The target is a prophage protein, with the sequence: MSTIIELHVERNEEGYWTHPDYSALFGDREVISQEEFQAWERKHGLESTITLLENDGDDEIRKRYFEDGETDISEWSPSKPNGEGWFIASIHDTEEGPVCVWLREARSNGE

The starting antibody Fv, with heavy (HC) and light (LC) chains each numbered sequentially, is: VH: QVQLQESGPGLVKPSQTLSLTCSFSGFPVDLVGASTGWIRQPSGKGLEWLAYITFFDYTRYNPSLKSRLTISKDTSKNQVSLKITSVTAADTAVYFCARHSLDEDDYWGQGTLVTVSS VL: DIQMTQSTSSLSASVGDRVTITCRASQRISNFLAWYQQKPGKAVKLLIYYTNKLQSGVPSRFSGSGSGTDYTLTISSLQQEDFATYFCQQRRRSPRTFGQGTKLEIK

Predicted starting complex, target first:
């Protein structure tokens, strides 16, 4: 299978975006098992992490989303995780609020 | 067929730790995009959320009970567990586990009665 | 947490009546509002999600409406099996909080 590559992030009017290959992983499903997700990561030689709006962004964006109930997060610039090589796989809504999923090439020697 | 089933001790003495288990059949407990939680209902009263565990193992607890609650997953047993420490008679309730996604589908267990009594 | 309020704790009605149960959220919940039915000794049963979408197998006499912070459940012609307690739940944000319930009783 081909390696997932970084794409230009084109957030919609409310600030959401999902990489086509990340979207294809879920297909028509809303949820997948963590085992399936980890198998997909191993297949593509990737590791992942997340940034939650709840723990990120400025106080005003969090207030509008979590206190006022607004769904527009276009002003949120998700903080890049520590280390190099991180690219965005998705910015999407969850019950915890918006999440940014980051991917990078796994640093492991194993294949 | 997705099914959730609670199991618990039935009777617990005050000051002890209440341990509950939710067993999943028909799908794995470890789901990206969904969460599993515990809700309780004292006799003749409303529904009270206790805790949930989300994808990537983030946990949230009801603030009024937070210091007494622990939720965890065991993917090898396909289970989610809840512990409540230092129980009192106020913890007597029917306990439900449920799985949620952001979309419409909920799956609830039948509930298990736990009585806290000497 | 988002607080959910059902201002009426119990209602009396007769078979055939039109019944309305209300629910208010402490902030906007973007129509992420569900209604549950619970009969004594039974698990909760989902009736309506996303304000007005009927769960599969729920009779069409049940309907939901609302927006912003104010939501309603309507039973257009009450049947004997509809006497139960009804809870609203917001699904906009975890924890998914519930209203305290409205008990629908005969007479």
């Amino acid at each position: 299978m081909s390696t997932i590559i970084e794409l230009h992030v084109e957030r919609n009017e409310e600030g959401y975006w999902t990489h086509p290959d990340y979207s294809a992983l879920f297909g028509d499903r809303e949820v997948i098992s963590q085992e399936e997700f980890q198998a997909w990561e191993r297949k593509h030689g990737l590791e992942s992490t997340i940034t939650l709006l709840e723990n990120d962004g400025d106080d005003e964006i969090r207030k509008r989303y979590f206190e006022d109930g607004e769904t527009d997060i276009s002003e949120w610039s998700p903080s890049k995780p520590n280390g190099e090589g991180w690219f965005i796989a998705s910015i999407h809504d969850t019950e915890e609020g918006p999440v940014c999923v980051w991917l990078r090439e796994a640093r492991s020697n194993g294949e | 067929q997705v099914q959730l089933q609670e199991s618990g001790p039935g009777l617990v003495k005050p000051s002890q730790t209440l341990s509950l288990t939710c067993s999943f059949s028909g799908f794995p407990v470890d789901l990206v995009g969904a969460s599993t939680g515990w809700i309780r209902q004292p006799s003749g009263k409303g529904l009270e959320w206790l805790a949930y565990i989300t994808f990537f193992d983030y946990t949230r607890y009801n603030p009024s009970l937070k210091s007494r609650l622990t939720i965890s997953k065991d993917t090898s047993k396909n289970q989610v567990s809840l512990k409540i420490t230092s129980v009192t008679a106020a913890d007597t309730a029917v306990y439900f586990c449920a799985r949620h996604s952001l979309d419409e589908d909920d799956y609830w267990g039948q509930g298990t009665l736990v009585t806290v009594s000497s | 947490d988002i607080q959910m309020t059902q201002s009426t704790s119990s209602l009396s009605a007769s078979v055939g009546d039109r019944v309305t149960i209300t629910c208010r959220a402490s902030q906007r919940i973007s129509n992420f509002l569900a209604w549950y039915q619970q009969k004594p000794g039974k698990a909760v049963k989902l009736l309506i999600y996303y304000t007005n979408k009927l769960q599969s197998g729920v009779p069409s006499r049940f309907s939901g409406s609302g927006s912003g912070t104010d939501y309603t459940l309507t039973i257009s012609s009450l049947q004997q099996e509809d006497f139960a307690t009804y809870f609203c739940q917001q699904r906009r944000r975890s924890p998914r909080t519930f209203g305290q319930g409205t008990k629908l009783e005969i007479k």

All structures and binding outcomes described here are computed predictions, not measurements.

## Mutant 1: HC A34S

With HC A34S, in CDR-H1, predicted binding is weaker than for the starting design, which remains the current lead. Neither antibody can be placed reliably on the target, so no contacts explain the cost of the added hydroxyl.

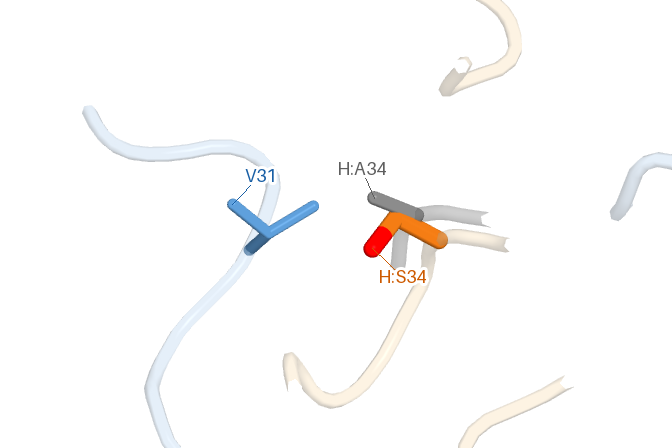
HC A34S near target Val31, with the old side chain in gray, the new one in orange and the target in blue. Only one of the repeated predictions is pictured each time, with dashes for its possible hydrogen bonds; only those that persist from model to model count as bonds in the text.

## Mutant 2: LC S94N

LC S94N, in CDR-L3, gives a far better predicted binder and is carried forward. The previously uncertain complex now has a defined arrangement, in which LC Asn94 lies against target Glu95, shares a backbone hydrogen bond with it, and bonds through its side chain to both Glu95 and Glu96. The amide probably reaches this acidic loop more readily than the shorter serine.

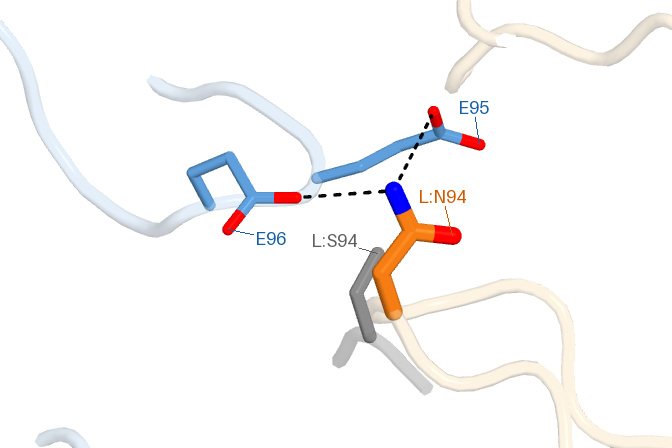
LC S94N with target Glu95 and Glu96.

## Mutant 3: HC G33N

Adding HC G33N, in CDR-H1, greatly improves predicted binding, and this mutant becomes the current lead. HC Gly33 only grazes target Glu30 and Val31, whereas the asparagine rests against Glu30 and hydrogen-bonds to its backbone and to target His92. Bridging these two segments may steady the wider interface: the backbones of HC Leu31 and Phe55 gain bonds to target Gln34, and HC His100 meets target Glu95, although HC Ser101 loses its packing against Glu30.

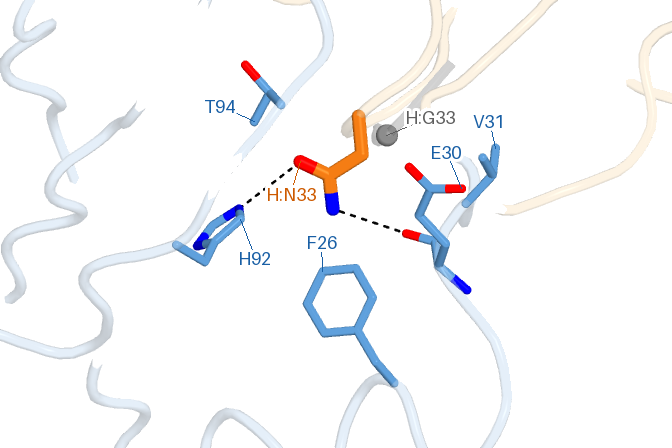
HC G33N among target Phe26, Glu30, Val31, His92 and Thr94.

## Mutant 4: HC V32I, HC F55W and LC Q27K

Together, HC V32I, HC F55W and LC Q27K are predicted to be advantageous, and all three enter the current lead. In CDR-H1, HC Ile32 keeps the valine's contacts with target Phe26, Ile32, Gln34 and Phe37. In CDR-H2, HC Trp55 retains the backbone bond to Gln34 but packs against target Ile50 and Val99 instead of Thr94. In CDR-L1, LC Lys27 still bonds to the target backbone at Phe66, though no longer at Gly69, and LC Arg28 loses a salt bridge to target Glu70. The indole's hydrophobic contacts are a plausible source of the gain, but no mutation is tested alone.

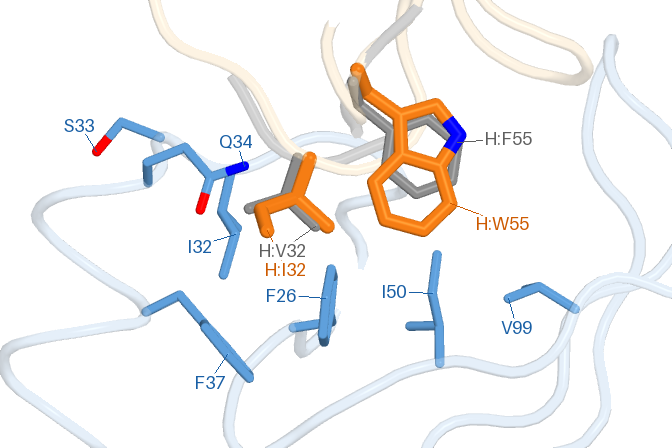
HC V32I and F55W with target residues including Phe26, Ile32, Gln34, Phe37, Ile50 and Val99.

## Mutant 5: HC F27S

The predicted effect of HC F27S, in CDR-H1, is strongly negative. In the current lead, HC Phe27 lies against target Ile32 and Ser33; with serine, no reliable binding arrangement emerges. The ring probably both covers this patch and supports the shape of its own loop, which a small polar residue could not do.

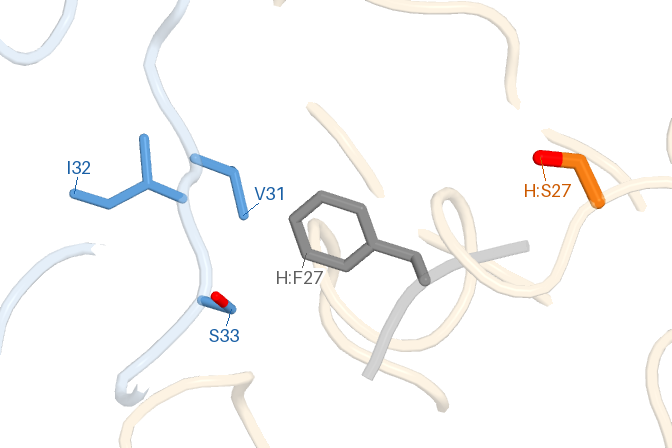
HC F27S laid onto the current lead's pose, beside target Val31, Ile32 and Ser33.

## Mutant 6: LC S30Q

LC S30Q, in CDR-L1, leaves predicted binding essentially unchanged and is not retained. The serine scarcely reaches target Gly69 and Thr71, while glutamine bonds to the Gly69 backbone and packs against Thr71. LC Arg28 also regains its salt bridge to target Glu70, and LC Arg93 gains packing against target Tyr65. The cost of ordering and desolvating flexible polar side chains may offset these additions.

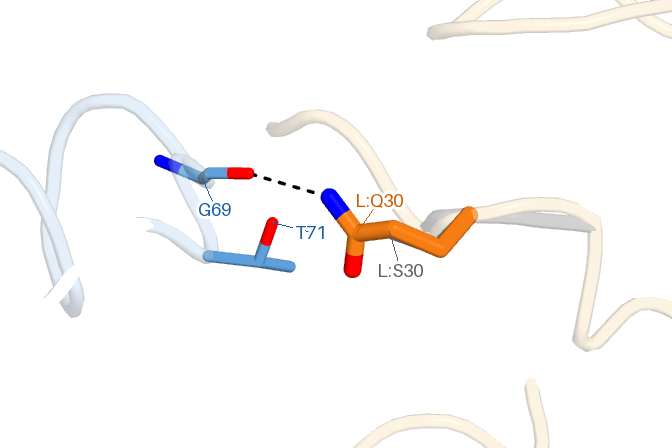
LC S30Q with target Gly69 and Thr71.

## Mutant 7: HC Y52W, W55Y and E104D

Combining HC Y52W, W55Y and E104D yields a much poorer predicted binder. In CDR-H2, HC Trp52 turns a marginal contact with target Glu96 into packing and a hydrogen bond, but HC Tyr55 gives up the packing against target Ile50 and Val99 and the bond to Gln34. In CDR-H3, HC Glu104 lies against target Glu30 and Val31 and bonds to their backbones, whereas the shorter aspartate keeps only its own backbone bond to Glu30. HC Phe27 also loses its packing. These losses presumably outweigh the gains, though their individual shares are unknown.

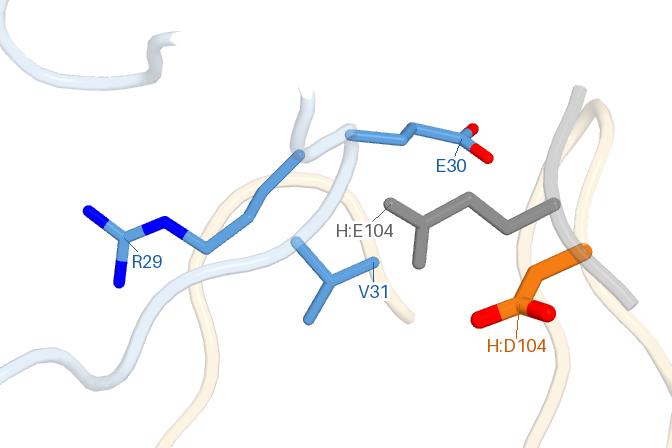
HC E104D with target Arg29, Glu30 and Val31.

## Mutant 8: LC R92H

Predicted binding is reduced by LC R92H, in CDR-L3. The arginine forms a salt bridge with target Asp93 and a hydrogen bond to Tyr65, and histidine replaces both with glancing contacts. Being shorter and mostly neutral, it seems poorly suited to this acidic site.

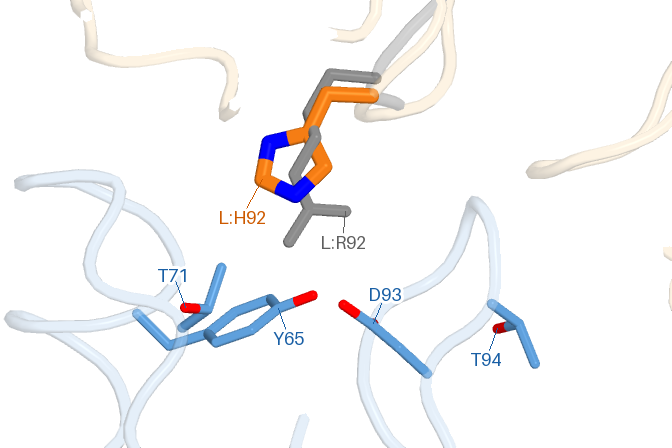
LC R92H with target Tyr65, Thr71, Asp93 and Thr94.

## Mutant 9: HC R99Y, HC S101R and LC R96H

HC R99Y and S101R in CDR-H3, with LC R96H in CDR-L3, are predicted to be severely damaging. HC Tyr99 nearly loses the arginine's contact with target Val31, and HC Arg101 packs against Val31 in place of the serine's hydrogen bond to target Glu30. LC His96 exchanges a salt bridge with target Glu95 for a hydrogen bond and packing. HC Phe27 again comes away from target Ile32 and Ser33. Any of the three mutations could contribute to the decline.

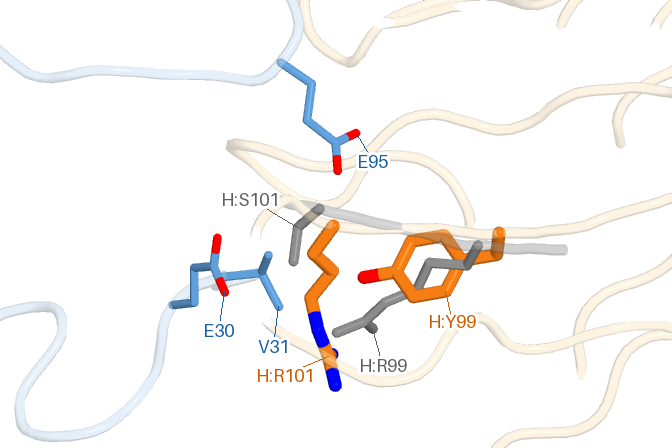
HC S101R and R99Y with target Glu30, Val31 and Glu95.

## Mutant 10: HC D30N

HC D30N, in CDR-H1, is predicted to be tolerated without benefit, so the current lead stands. Both residues pack against target Gln34 and pair with its backbone, interactions that need no charge. The backbone bonds from HC Leu31 and Trp55 to Gln34 disappear, suggesting that they count for little.

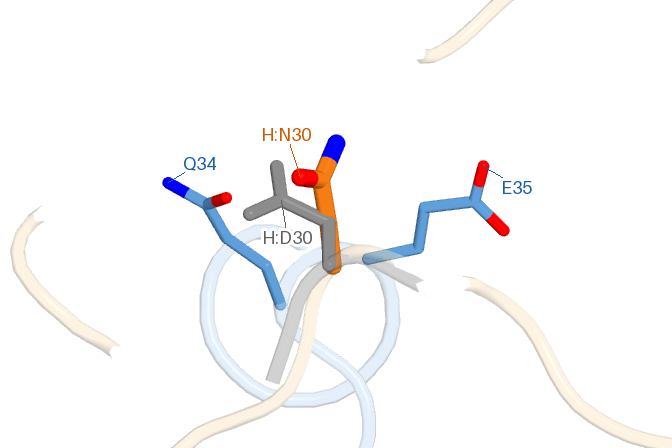
HC D30N with target Gln34 and Glu35.

## Mutant 11: HC L102Y

With HC L102Y, in CDR-H3, predicted binding is weaker. Tyrosine preserves the leucine's backbone bond to target Glu30 and its packing against Asp93 and Thr94, adding a hydrogen bond to Asp93 and contact with Glu95. The local contacts therefore do not explain the result. The larger ring may shift the antibody, since LC Lys27 loses its bond to target Phe66 and LC Arg28 its contact with target Gly69.

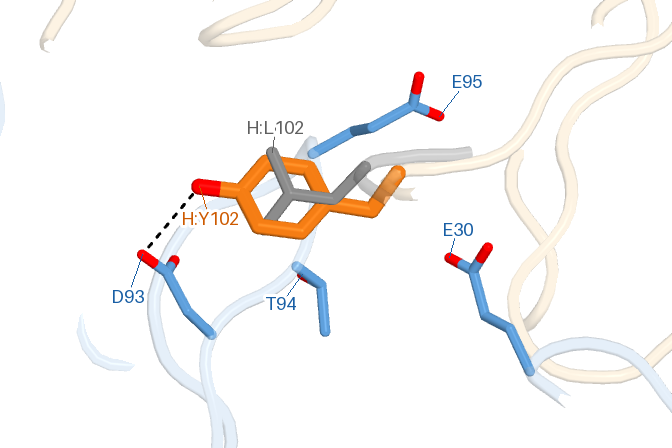
HC L102Y with target Glu30, Asp93, Thr94 and Glu95.

## Mutant 12: HC T54Y

HC T54Y, in CDR-H2, has a large negative predicted effect. Like threonine, tyrosine lies against target Glu96, and it adds a hydrogen bond to Thr94. Other polar contacts form with this target loop, but HC Phe56 leaves target Leu52, and the HC Leu31 and Trp55 bonds to target Gln34 break. The extra bulk may displace CDR-H2, trading hydrophobic packing for less valuable polar contacts.

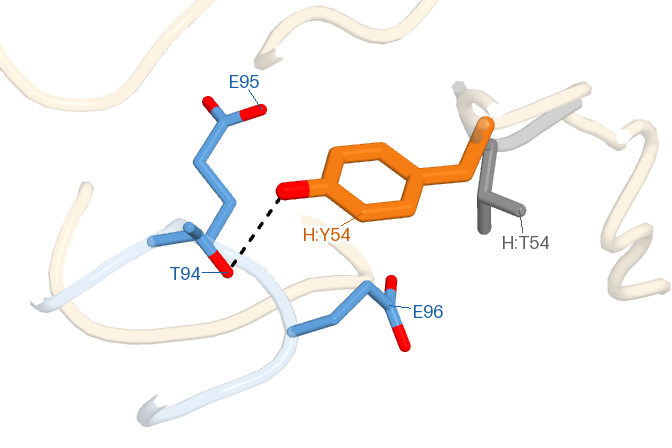
HC T54Y with target Thr94, Glu95 and Glu96.

## Mutant 13: HC L102A

HC L102A makes a poorer predicted binder than the current lead. Alanine retains the backbone bond to target Glu30 but loses the packing against Asp93 and Thr94, and HC His100 no longer packs against target Glu95. Taken with the tyrosine result, this suggests that the site prefers a side chain of intermediate size.

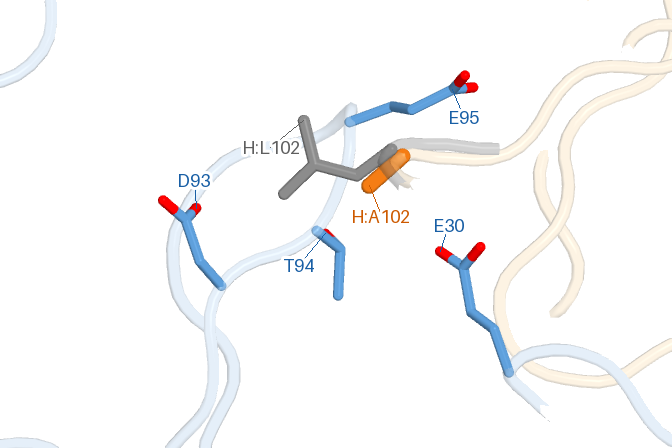
HC L102A with target Glu30, Asp93, Thr94 and Glu95.

## Mutant 14: HC D103H

After HC D103H, in CDR-H3, predicted binding is about the same, and the mutation is not kept. Histidine preserves the backbone bond to target Glu30 and replaces a close approach of two negative charges with packing, while LC Lys27 loses its bond to target Phe66. The repulsion may be minor, or these changes may cancel.

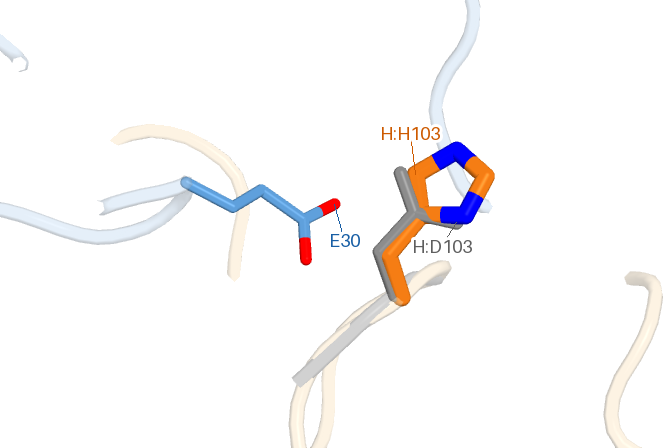
HC D103H with target Glu30.

## Mutant 15: HC R99Y

On its own, HC R99Y sharply reduces predicted binding. As in mutant 9, the arginine's packing against target Val31 all but vanishes and HC Phe27 leaves target Ile32 and Ser33; here HC Pro28 also loses Ser33. This mutation is thus sufficient for a large loss, perhaps because the rigid ring disturbs CDR-H1, although that does not show the other two mutations in mutant 9 to be harmless.

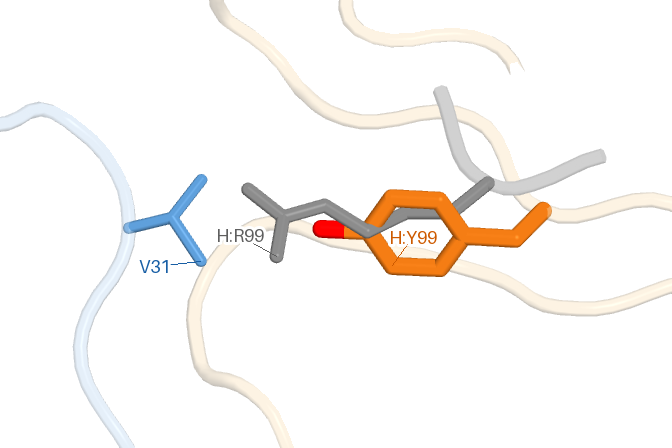
HC R99Y with target Val31.

## The final design and the target's preferences

The best design of the series is mutant 4, a far better predicted binder than the start, with a confidently modelled interface. It carries HC V32I, G33N and F55W and LC Q27K and S94N, giving the sequence: VH: QVQLQESGPGLVKPSQTLSLTCSFSGFPVDLINASTGWIRQPSGKGLEWLAYITWFDYTRYNPSLKSRLTISKDTSKNQVSLKITSVTAADTAVYFCARHSLDEDDYWGQGTLVTVSS VL: DIQMTQSTSSLSASVGDRVTITCRASKRISNFLAWYQQKPGKAVKLLIYYTNKLQSGVPSRFSGSGSGTDYTLTISSLQQEDFATYFCQQRRRNPRTFGQGTKLEIK

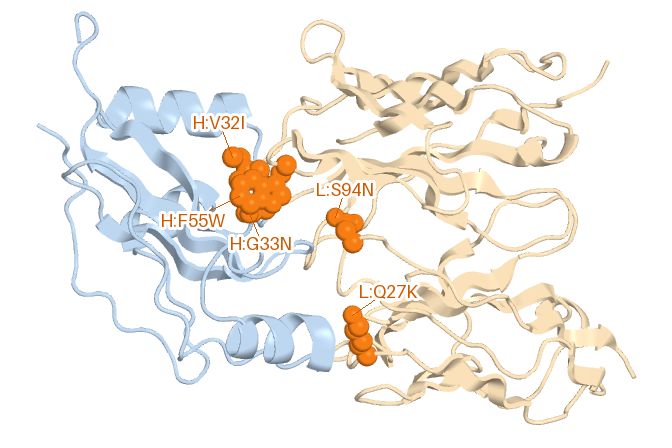
The final complex, with the target in pale blue, the antibody in pale orange and side chains that differ from the start as orange spheres.

The predictions favor a binder that holds two stretches of the target at once, Glu30 to Gln34 and His92 to Glu96. The clearest gains come from compact amides: HC Asn33 links the two stretches, and LC Asn94 bonds to Glu95 and Glu96. A long, positive side chain at LC 92 suits target Asp93, and LC Arg96 pairs similarly with Glu95, though its contribution is not isolated.

For packing, the predictions favor phenylalanine at HC 27 against target Ile32 and Ser33, arginine at HC 99 against Val31, and a medium-sized aliphatic residue at HC 102 against Asp93 and Thr94. Support for HC Ile32, Trp55 and Glu104 comes only from combined mutations.

The changes to avoid are bulky tyrosines at HC 54, 99 and 102, small residues at HC 27 and 102, and histidine at LC 92. HC 30, HC 103 and LC 30 tolerate the polar substitutions tried, but extra hydrogen bonds do not by themselves improve predicted binding, particularly when existing packing is lost.